The target is the chaperone modulatory protein CbpM from Alphaproteobacteria: MMRVDEIVEQIETLQRSDLDAWISEALISPQEDAGTLFFSEMECARIRLICTLHYELEIDAETVPVVLSLVDQLHQTRQRLLKLTAAVAAQDKAVQAAILAAIDLGDGIDEKS

The starting design is an 84-residue minibinder: MSRLSFEELKDIMKLVEPIVLVLSRLASNRDKSVLEKFADDLGEYFLKAFRGVTSREYRAYRRRWRRFWRRFFRRLRRRRRRRR

Backbone model:
Amino acid sequence: MMRVDEIVEQIETLQRSDLDAWISEALISPQEDAGTLFFSEMECARIRLICTLHYELEIDAETVPVVLSLVDQLHQTRQRLLKLTAAVAAQDKAVQAAILAAIDLGDGIDEKS
Amino acid sequence: MSRLSFEELKDIMKLVEPIVLVLSRLASNRDKSVLEKFADDLGEYFLKAFRGVTSREYRAYRRRWRRFWRRFFRRLRRRRRRRR
């Protein structure tokens, strides 16, 4: 967890006014504890990503949210797949086999029927 | 958090390749080192989701990630030279 002031100091290119704008636009989401705003390690990595995109690649302010939306959609889809896979892996072998059989039945084994 | 396999890392690299390719065309600053830095930042963002990975494993994943993007940008540079 990192305070808002700390990340502005850590990332040389980051302007506080831009960070505040990204928060207001919901491009990044701090957590609040006792009136102090914090960013998780994942949000800090996201902020670094935005800083490279906007300040260094010089992607304009209107295009940054579009790129982030694409990144987020890929991440969310991957995370949902990983979570589903982990949930199946946590099941008994009989349940796993039933799930795999149902998937194969839907994917092409039905052709012979 | 589940552990990241090297095959899963390869899948992630392939999934994000179109984003990096699009940025190589759309960015006002298309300097190769800046695009490589963006790819590094993207990798860090995705790899933070795999908690429970040892520091040794994390560094190995990051090395593979960087190697993939260095190869990608080398190929992209050859295509741009053909235009000229």

The site on CbpM is mostly helical. Its hydrophobic side chains, including Leu49, Leu53, Leu57, Val71 and Leu74, lie among charged ones such as Glu41, Arg46, Arg48, Asp72 and Arg78. The starting binder meets this surface with its first two helices and the loop between them.

All structures and binding outcomes here come from computed models of the complex, not from measurements. Each round makes substitutions in the best design so far, called the template, and is compared with it.

## Round 1: Y45F and A49H

What happens when helix 2 receives Y45F and A49H? The pair is predicted to impair binding, so the template stays. The binder's Tyr45 lies against target Met42, Ala45, Arg46 and Val71 and hydrogen-bonds to Arg46, while its Ala49 touches Met42. The variant cannot be placed reliably on the target. Losing the hydroxyl or crowding the alanine's space could be responsible.

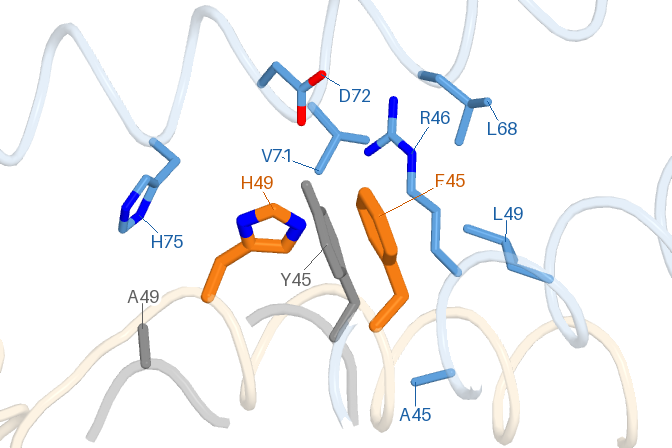
Y45F and A49H near target Arg46, Val71 and Asp72, with old side chains gray, new ones orange and target residues blue. Each close-up shows one of several predicted models, with close polar atoms joined by dashes; the description keeps to bonds found in a majority of the models.

## Round 2: F38L

How does the smaller side chain of F38L fare in helix 2? It is predicted to improve binding and enters the template. Phe38 touches target Leu49, Thr52, Leu53 and Leu57, whereas leucine reaches only Leu57. Elsewhere, the backbone of binder Ser55 gains a hydrogen bond to target Glu41. Reduced local packing does not explain the gain, though leucine may let the binder settle differently.

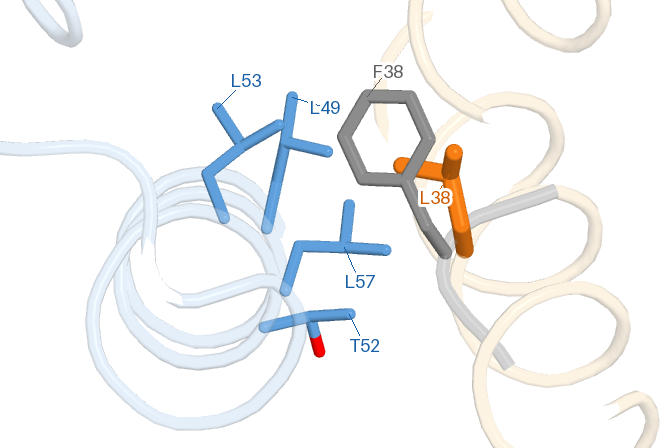
F38L with target Leu49, Thr52, Leu53 and Leu57.

## Round 3: K48Q

Does removing a charge from helix 2 with K48Q matter? It is predicted to be tolerated, with no clear change, and is not kept. Glutamine ends the lysine's close approach to the positive target Arg48 and still touches Met42, but loses contact with Glu41. Relieved repulsion and lost contacts may cancel.

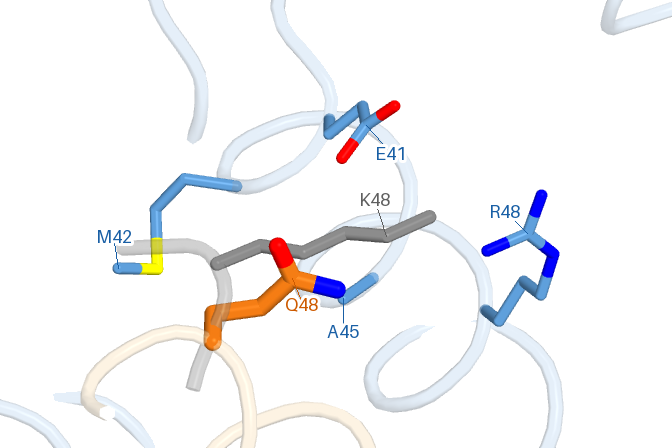
K48Q with target Glu41, Met42, Ala45 and Arg48.

## Round 4: V34I and K48Q

What if V34I, also in helix 2, accompanies K48Q? The predicted effect is negative, and neither is retained. Ile34 touches target Glu56 and Leu57 just as valine does, and Gln48 adds a hydrogen bond to the backbone of target Met42. Since K48Q alone is neutral, suspicion falls on the larger isoleucine, although the contacts show no cause.

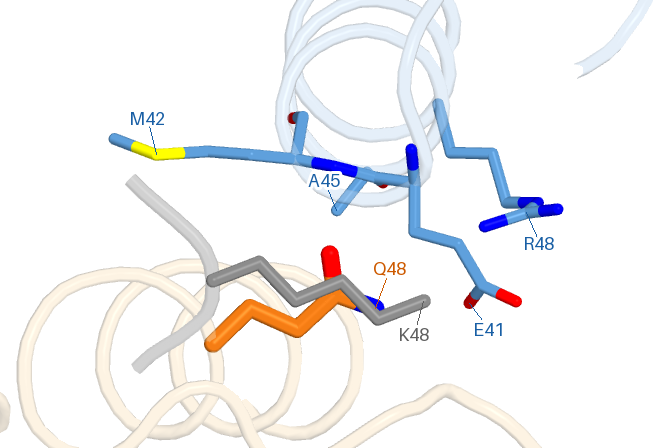
K48Q beside target Glu41, Met42, Ala45 and Arg48.

## Round 5: D41S

What does D41S do in the middle of helix 2? It brings a predicted loss, so Asp41 stays. Serine preserves the hydrogen bond to target Thr52 and the contact with Leu49, but no longer reaches Arg48. Aspartate's length and negative charge probably suit that arginine better.

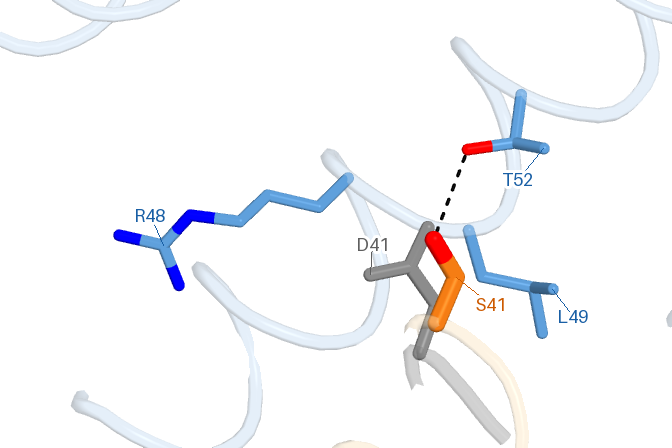
D41S with target Arg48, Leu49 and Thr52.

## Round 6: L15K, Y45E and F50Y

How does L15K in helix 1 combine with Y45E and F50Y in helix 2? The set is predicted to be severely damaging and is discarded. In the template, Leu15 rests on target Leu74, His75 and Arg78, and Phe50 on target His75, Gln76 and Gln79. Binder Tyr45 packs broadly and hydrogen-bonds to target Arg46 and Asp72. No dependable arrangement emerges for the variant, plausibly because charges replace side chains that cover nonpolar surface.

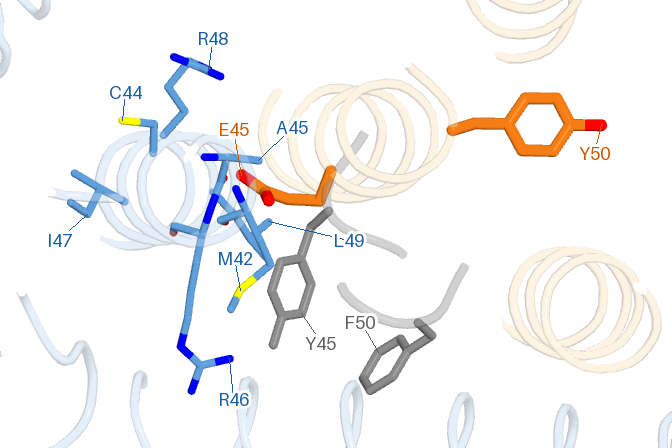
Y45E and F50Y, with the variant laid onto the earlier design's pose, near target Met42, Ala45, Arg46 and Leu49.

## Round 7: D41M and F50L

What follows from D41M and F50L, both in helix 2? This variant is predicted to bind much more weakly, leaving the template unchanged. Met41 touches target Thr52 but lacks aspartate's hydrogen bond to it. Leu50 trades target His75 and Gln76 for Arg78 and Leu82. The binder also loses the salt bridge from Glu44 to target Arg48 and the hydrogen bond from Tyr45 to target Asp72. These polar losses may explain the result, but neither substitution can be singled out.

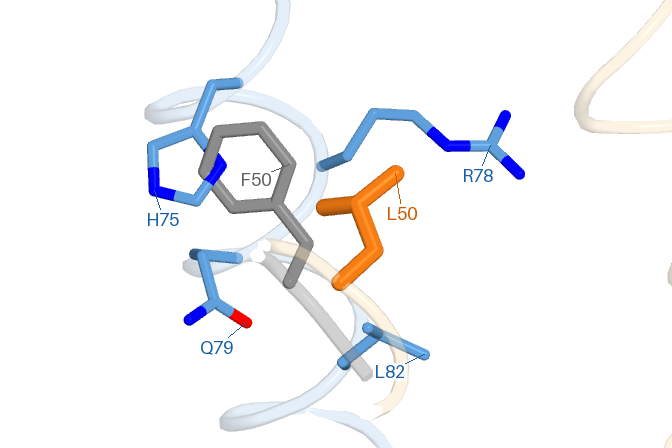
F50L, with the old binder laid onto the new pose, beside target His75, Arg78, Gln79 and Leu82.

## Round 8: L15I

Does the altered branching of L15I in helix 1 make a difference? Predicted binding is about the same, and the template keeps leucine. Isoleucine stays against target Arg78 but gives up Leu74 and His75, suggesting that those contacts are dispensable in this design.

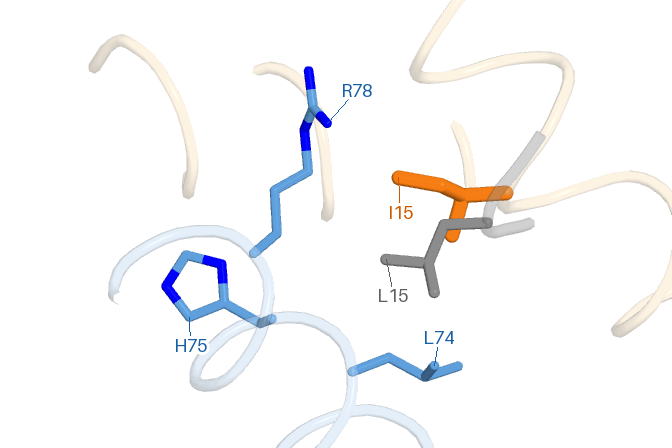
L15I with target Leu74, His75 and Arg78.

## Round 9: E44D and F46L

What comes of shrinking two helix 2 side chains with E44D and F46L? The pair is predicted to be advantageous, and both are carried forward. Asp44 keeps the salt bridge to target Arg48 while losing contact with Ala45. Leu46 touches target Val71 and His75, as phenylalanine does. Smaller residues may do the same jobs with an easier fit, but no new contact accounts for the gain.

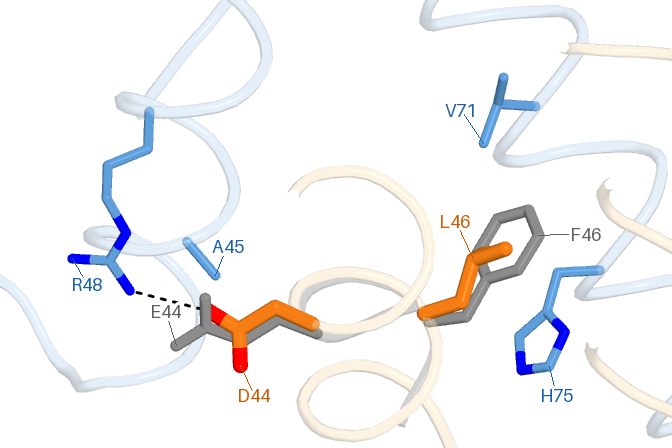
F46L and E44D with target Ala45, Arg48, Val71 and His75.

## Round 10: P18E and K48N

How do P18E in helix 1 and K48N in helix 2 fare together? They give a predicted gain and form the new template. Neither proline nor glutamate at binder position 18 holds a steady target contact. Asn48 keeps target Met42, loses Glu41 and removes the positive charge near Arg48. Binder Ser55 now hydrogen-bonds to that arginine, and binder Leu38 reaches target Thr52 and Leu53, although some other contacts disappear. Replacing proline may steady the helix. Charge removal may contribute too, but it was insufficient with K48Q.

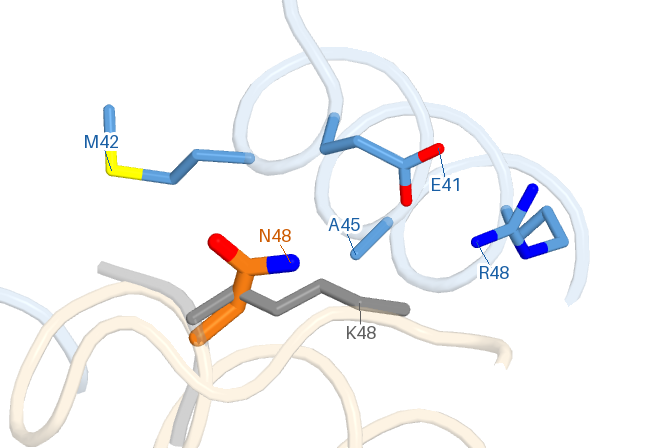
K48N with target Glu41, Met42, Ala45 and Arg48.

## Round 11: I12D

What does an acidic residue do in helix 1, introduced by I12D? It is predicted to impair binding and is dropped. Ile12 only grazes target Arg78, whereas aspartate forms a salt bridge with it. Meanwhile, binder Leu38 loses target Thr52 and Leu53. The new charge pair apparently fails to repay the lost packing.

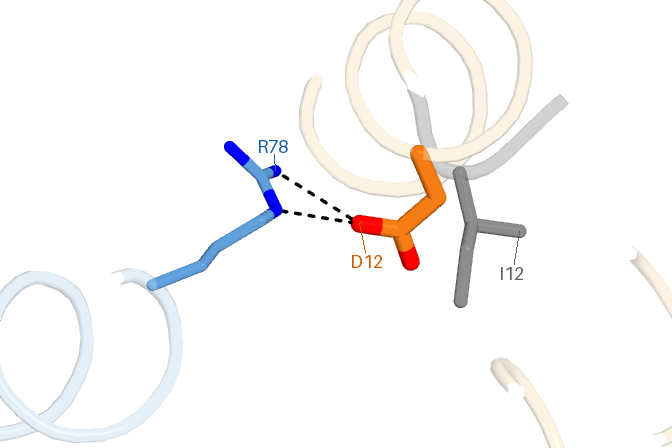
I12D with target Arg78.

## Round 12: I12D, Y45D and F50W

What if I12D comes with Y45D and F50W in helix 2? The predicted effect is strongly negative, and the template stands. The variant has no trustworthy placement, so its contacts are unknown. Aspartate is unlikely to reproduce Tyr45's broad packing, and tryptophan may fit poorly where Phe50 meets target His75, Gln79 and Leu82. The individual effects remain unresolved.

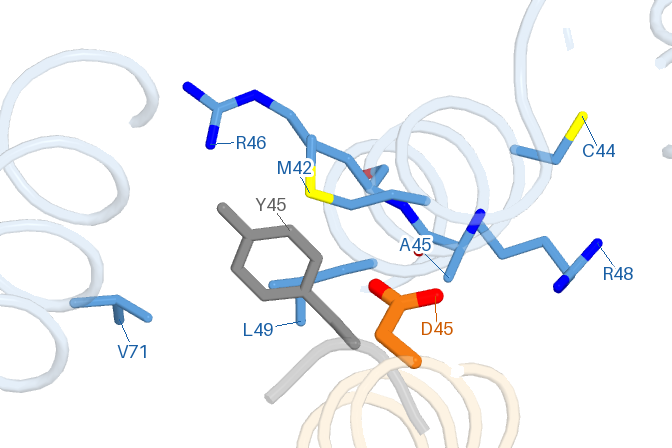
Y45D, with the variant laid onto the earlier design's pose, near target Met42, Arg46, Leu49 and Val71.

## Round 13: I12V, K14Q and A27L

How does the binder respond to I12V and K14Q in helix 1, plus A27L in the following loop? It is predicted to bind more tightly, and all three join the template. Val12 brushes target His75. Gln14 hydrogen-bonds to target Arg78, where lysine has no lasting contact, and Leu27 takes over alanine's contact with target Leu57. Binder Asp11 gains target Leu82, and binder Leu15 gains Leu74 and His75, while the loop loses hydrogen bonds to the backbone of target Glu56 and Leu57. Closer engagement of helix 1 may outweigh that cost.

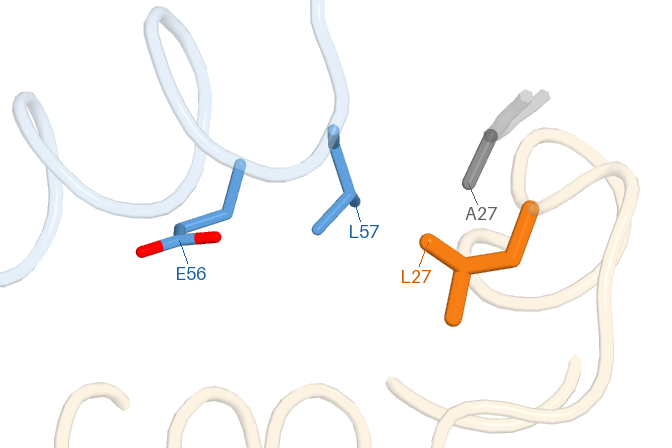
A27L, with the old binder laid onto the new pose, beside target Glu56 and Leu57.

## Round 14: E8Q and D11S

What happens when E8Q and D11S neutralize two acids in helix 1? The result is a large predicted loss, and neither is adopted. Gln8 picks up target Leu82, while binder position 11 exchanges that contact for a backbone hydrogen bond to target Arg78. Farther away, some contacts appear, but binder Leu26, Tyr45 and Leu46 stop packing against target Ile59, Asp72 and Val71, respectively. Less negative charge near Arg78 may be part of the problem.

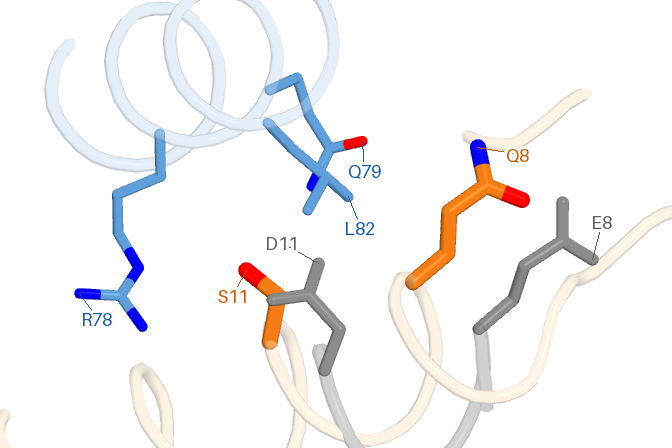
D11S and E8Q with target Arg78, Gln79 and Leu82.

## Round 15: D11S and R83M

How does D11S fare alongside R83M, near the binder's C-terminus? This pair is predicted to impair binding greatly and is set aside. Ser11 hydrogen-bonds to target Arg78, but binder Gln14 loses its own bond to that residue. Binder position 83 has no persistent target contact in either form. Two large losses sharing D11S suggest that Asp11 matters, although it is never changed alone.

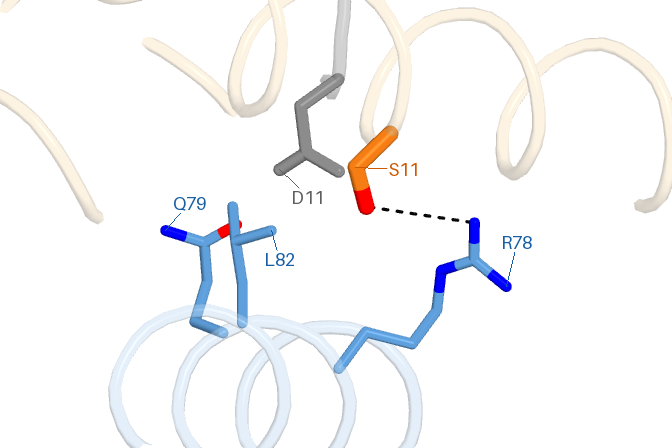
D11S with target Arg78, Gln79 and Leu82.

## Round 16: V34I and Y58K

What is the effect of V34I in helix 2 with Y58K in helix 3? The combination is predicted to be damaging, so the template holds. Lys58 forms a salt bridge with target Glu41, where tyrosine makes no regular contact. However, Ile34 only skims target Glu56 and Leu57, whereas valine rests against Glu56. Binder Gln14 and Asn48 also lose their hydrogen bonds to target Arg78 and the Met42 backbone. These losses may outweigh the added charge pairing.

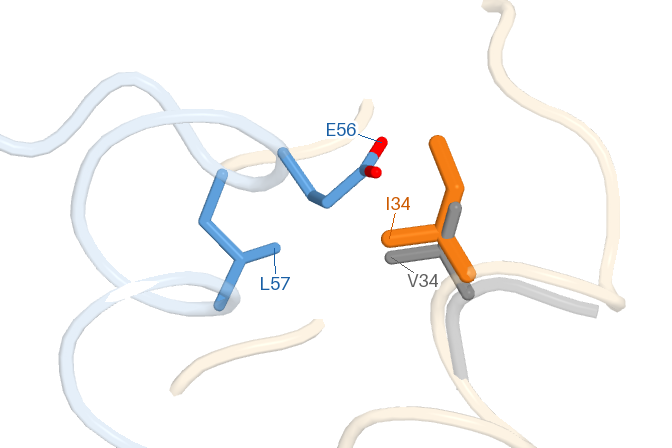
V34I with target Glu56 and Leu57.

## What the predictions favor

The best design is the template from round 13. It carries I12V, K14Q, P18E, A27L, F38L, E44D, F46L and K48N, has a confidently modelled interface, and is predicted to bind far better than the starting design.

Its sequence is: MSRLSFEELKDVMQLVEEIVLVLSRLLSNRDKSVLEKLADDLGDYLLNAFRGVTSREYRAYRRRWRRFWRRFFRRLRRRRRRRR

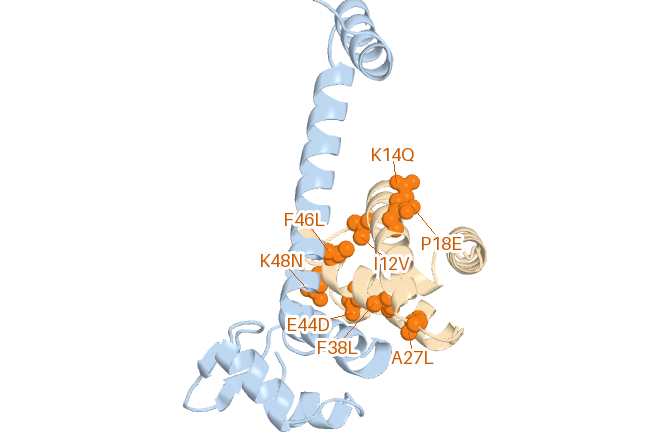
The whole final complex, with the target pale blue, the binder pale orange and side chains that differ from the start as orange spheres.

The predictions favor a binder that covers CbpM's hydrophobic surface with medium-sized aliphatic side chains. Binder Leu23, Leu27 and Leu38 gather around target Leu57, while binder Leu15, Ile19, Leu42 and Leu46 cover target Leu49, Val71, Leu74 and His75. Leucine is preferred to phenylalanine at binder position 38 and, in combination with E44D, at 46. The binder keeps aromatic rings at Tyr45, which combines packing with hydrogen bonds to target Arg46 and Asp72, and at Phe50, against target His75 and Gln76. Every variant replacing either ring fares worse, though always with other substitutions present.

Near the target's arginines, the favored residues are acidic or neutral and polar. Binder Asp41 and Asp44 meet target Arg48, with Asp41 also bonding to Thr52. Binder Gln14 bonds to target Arg78, with Asp11 nearby on helix 1, and binder Asn48 bonds to the backbone of target Met42.

The predictions argue against serine at binder position 41 and aspartate at 12. With less certainty, because the evidence comes from combinations, they also discourage an acid at 45, serine at 11 and isoleucine at 34. An added salt bridge is not favored here when existing packing or hydrogen bonds are lost along with it.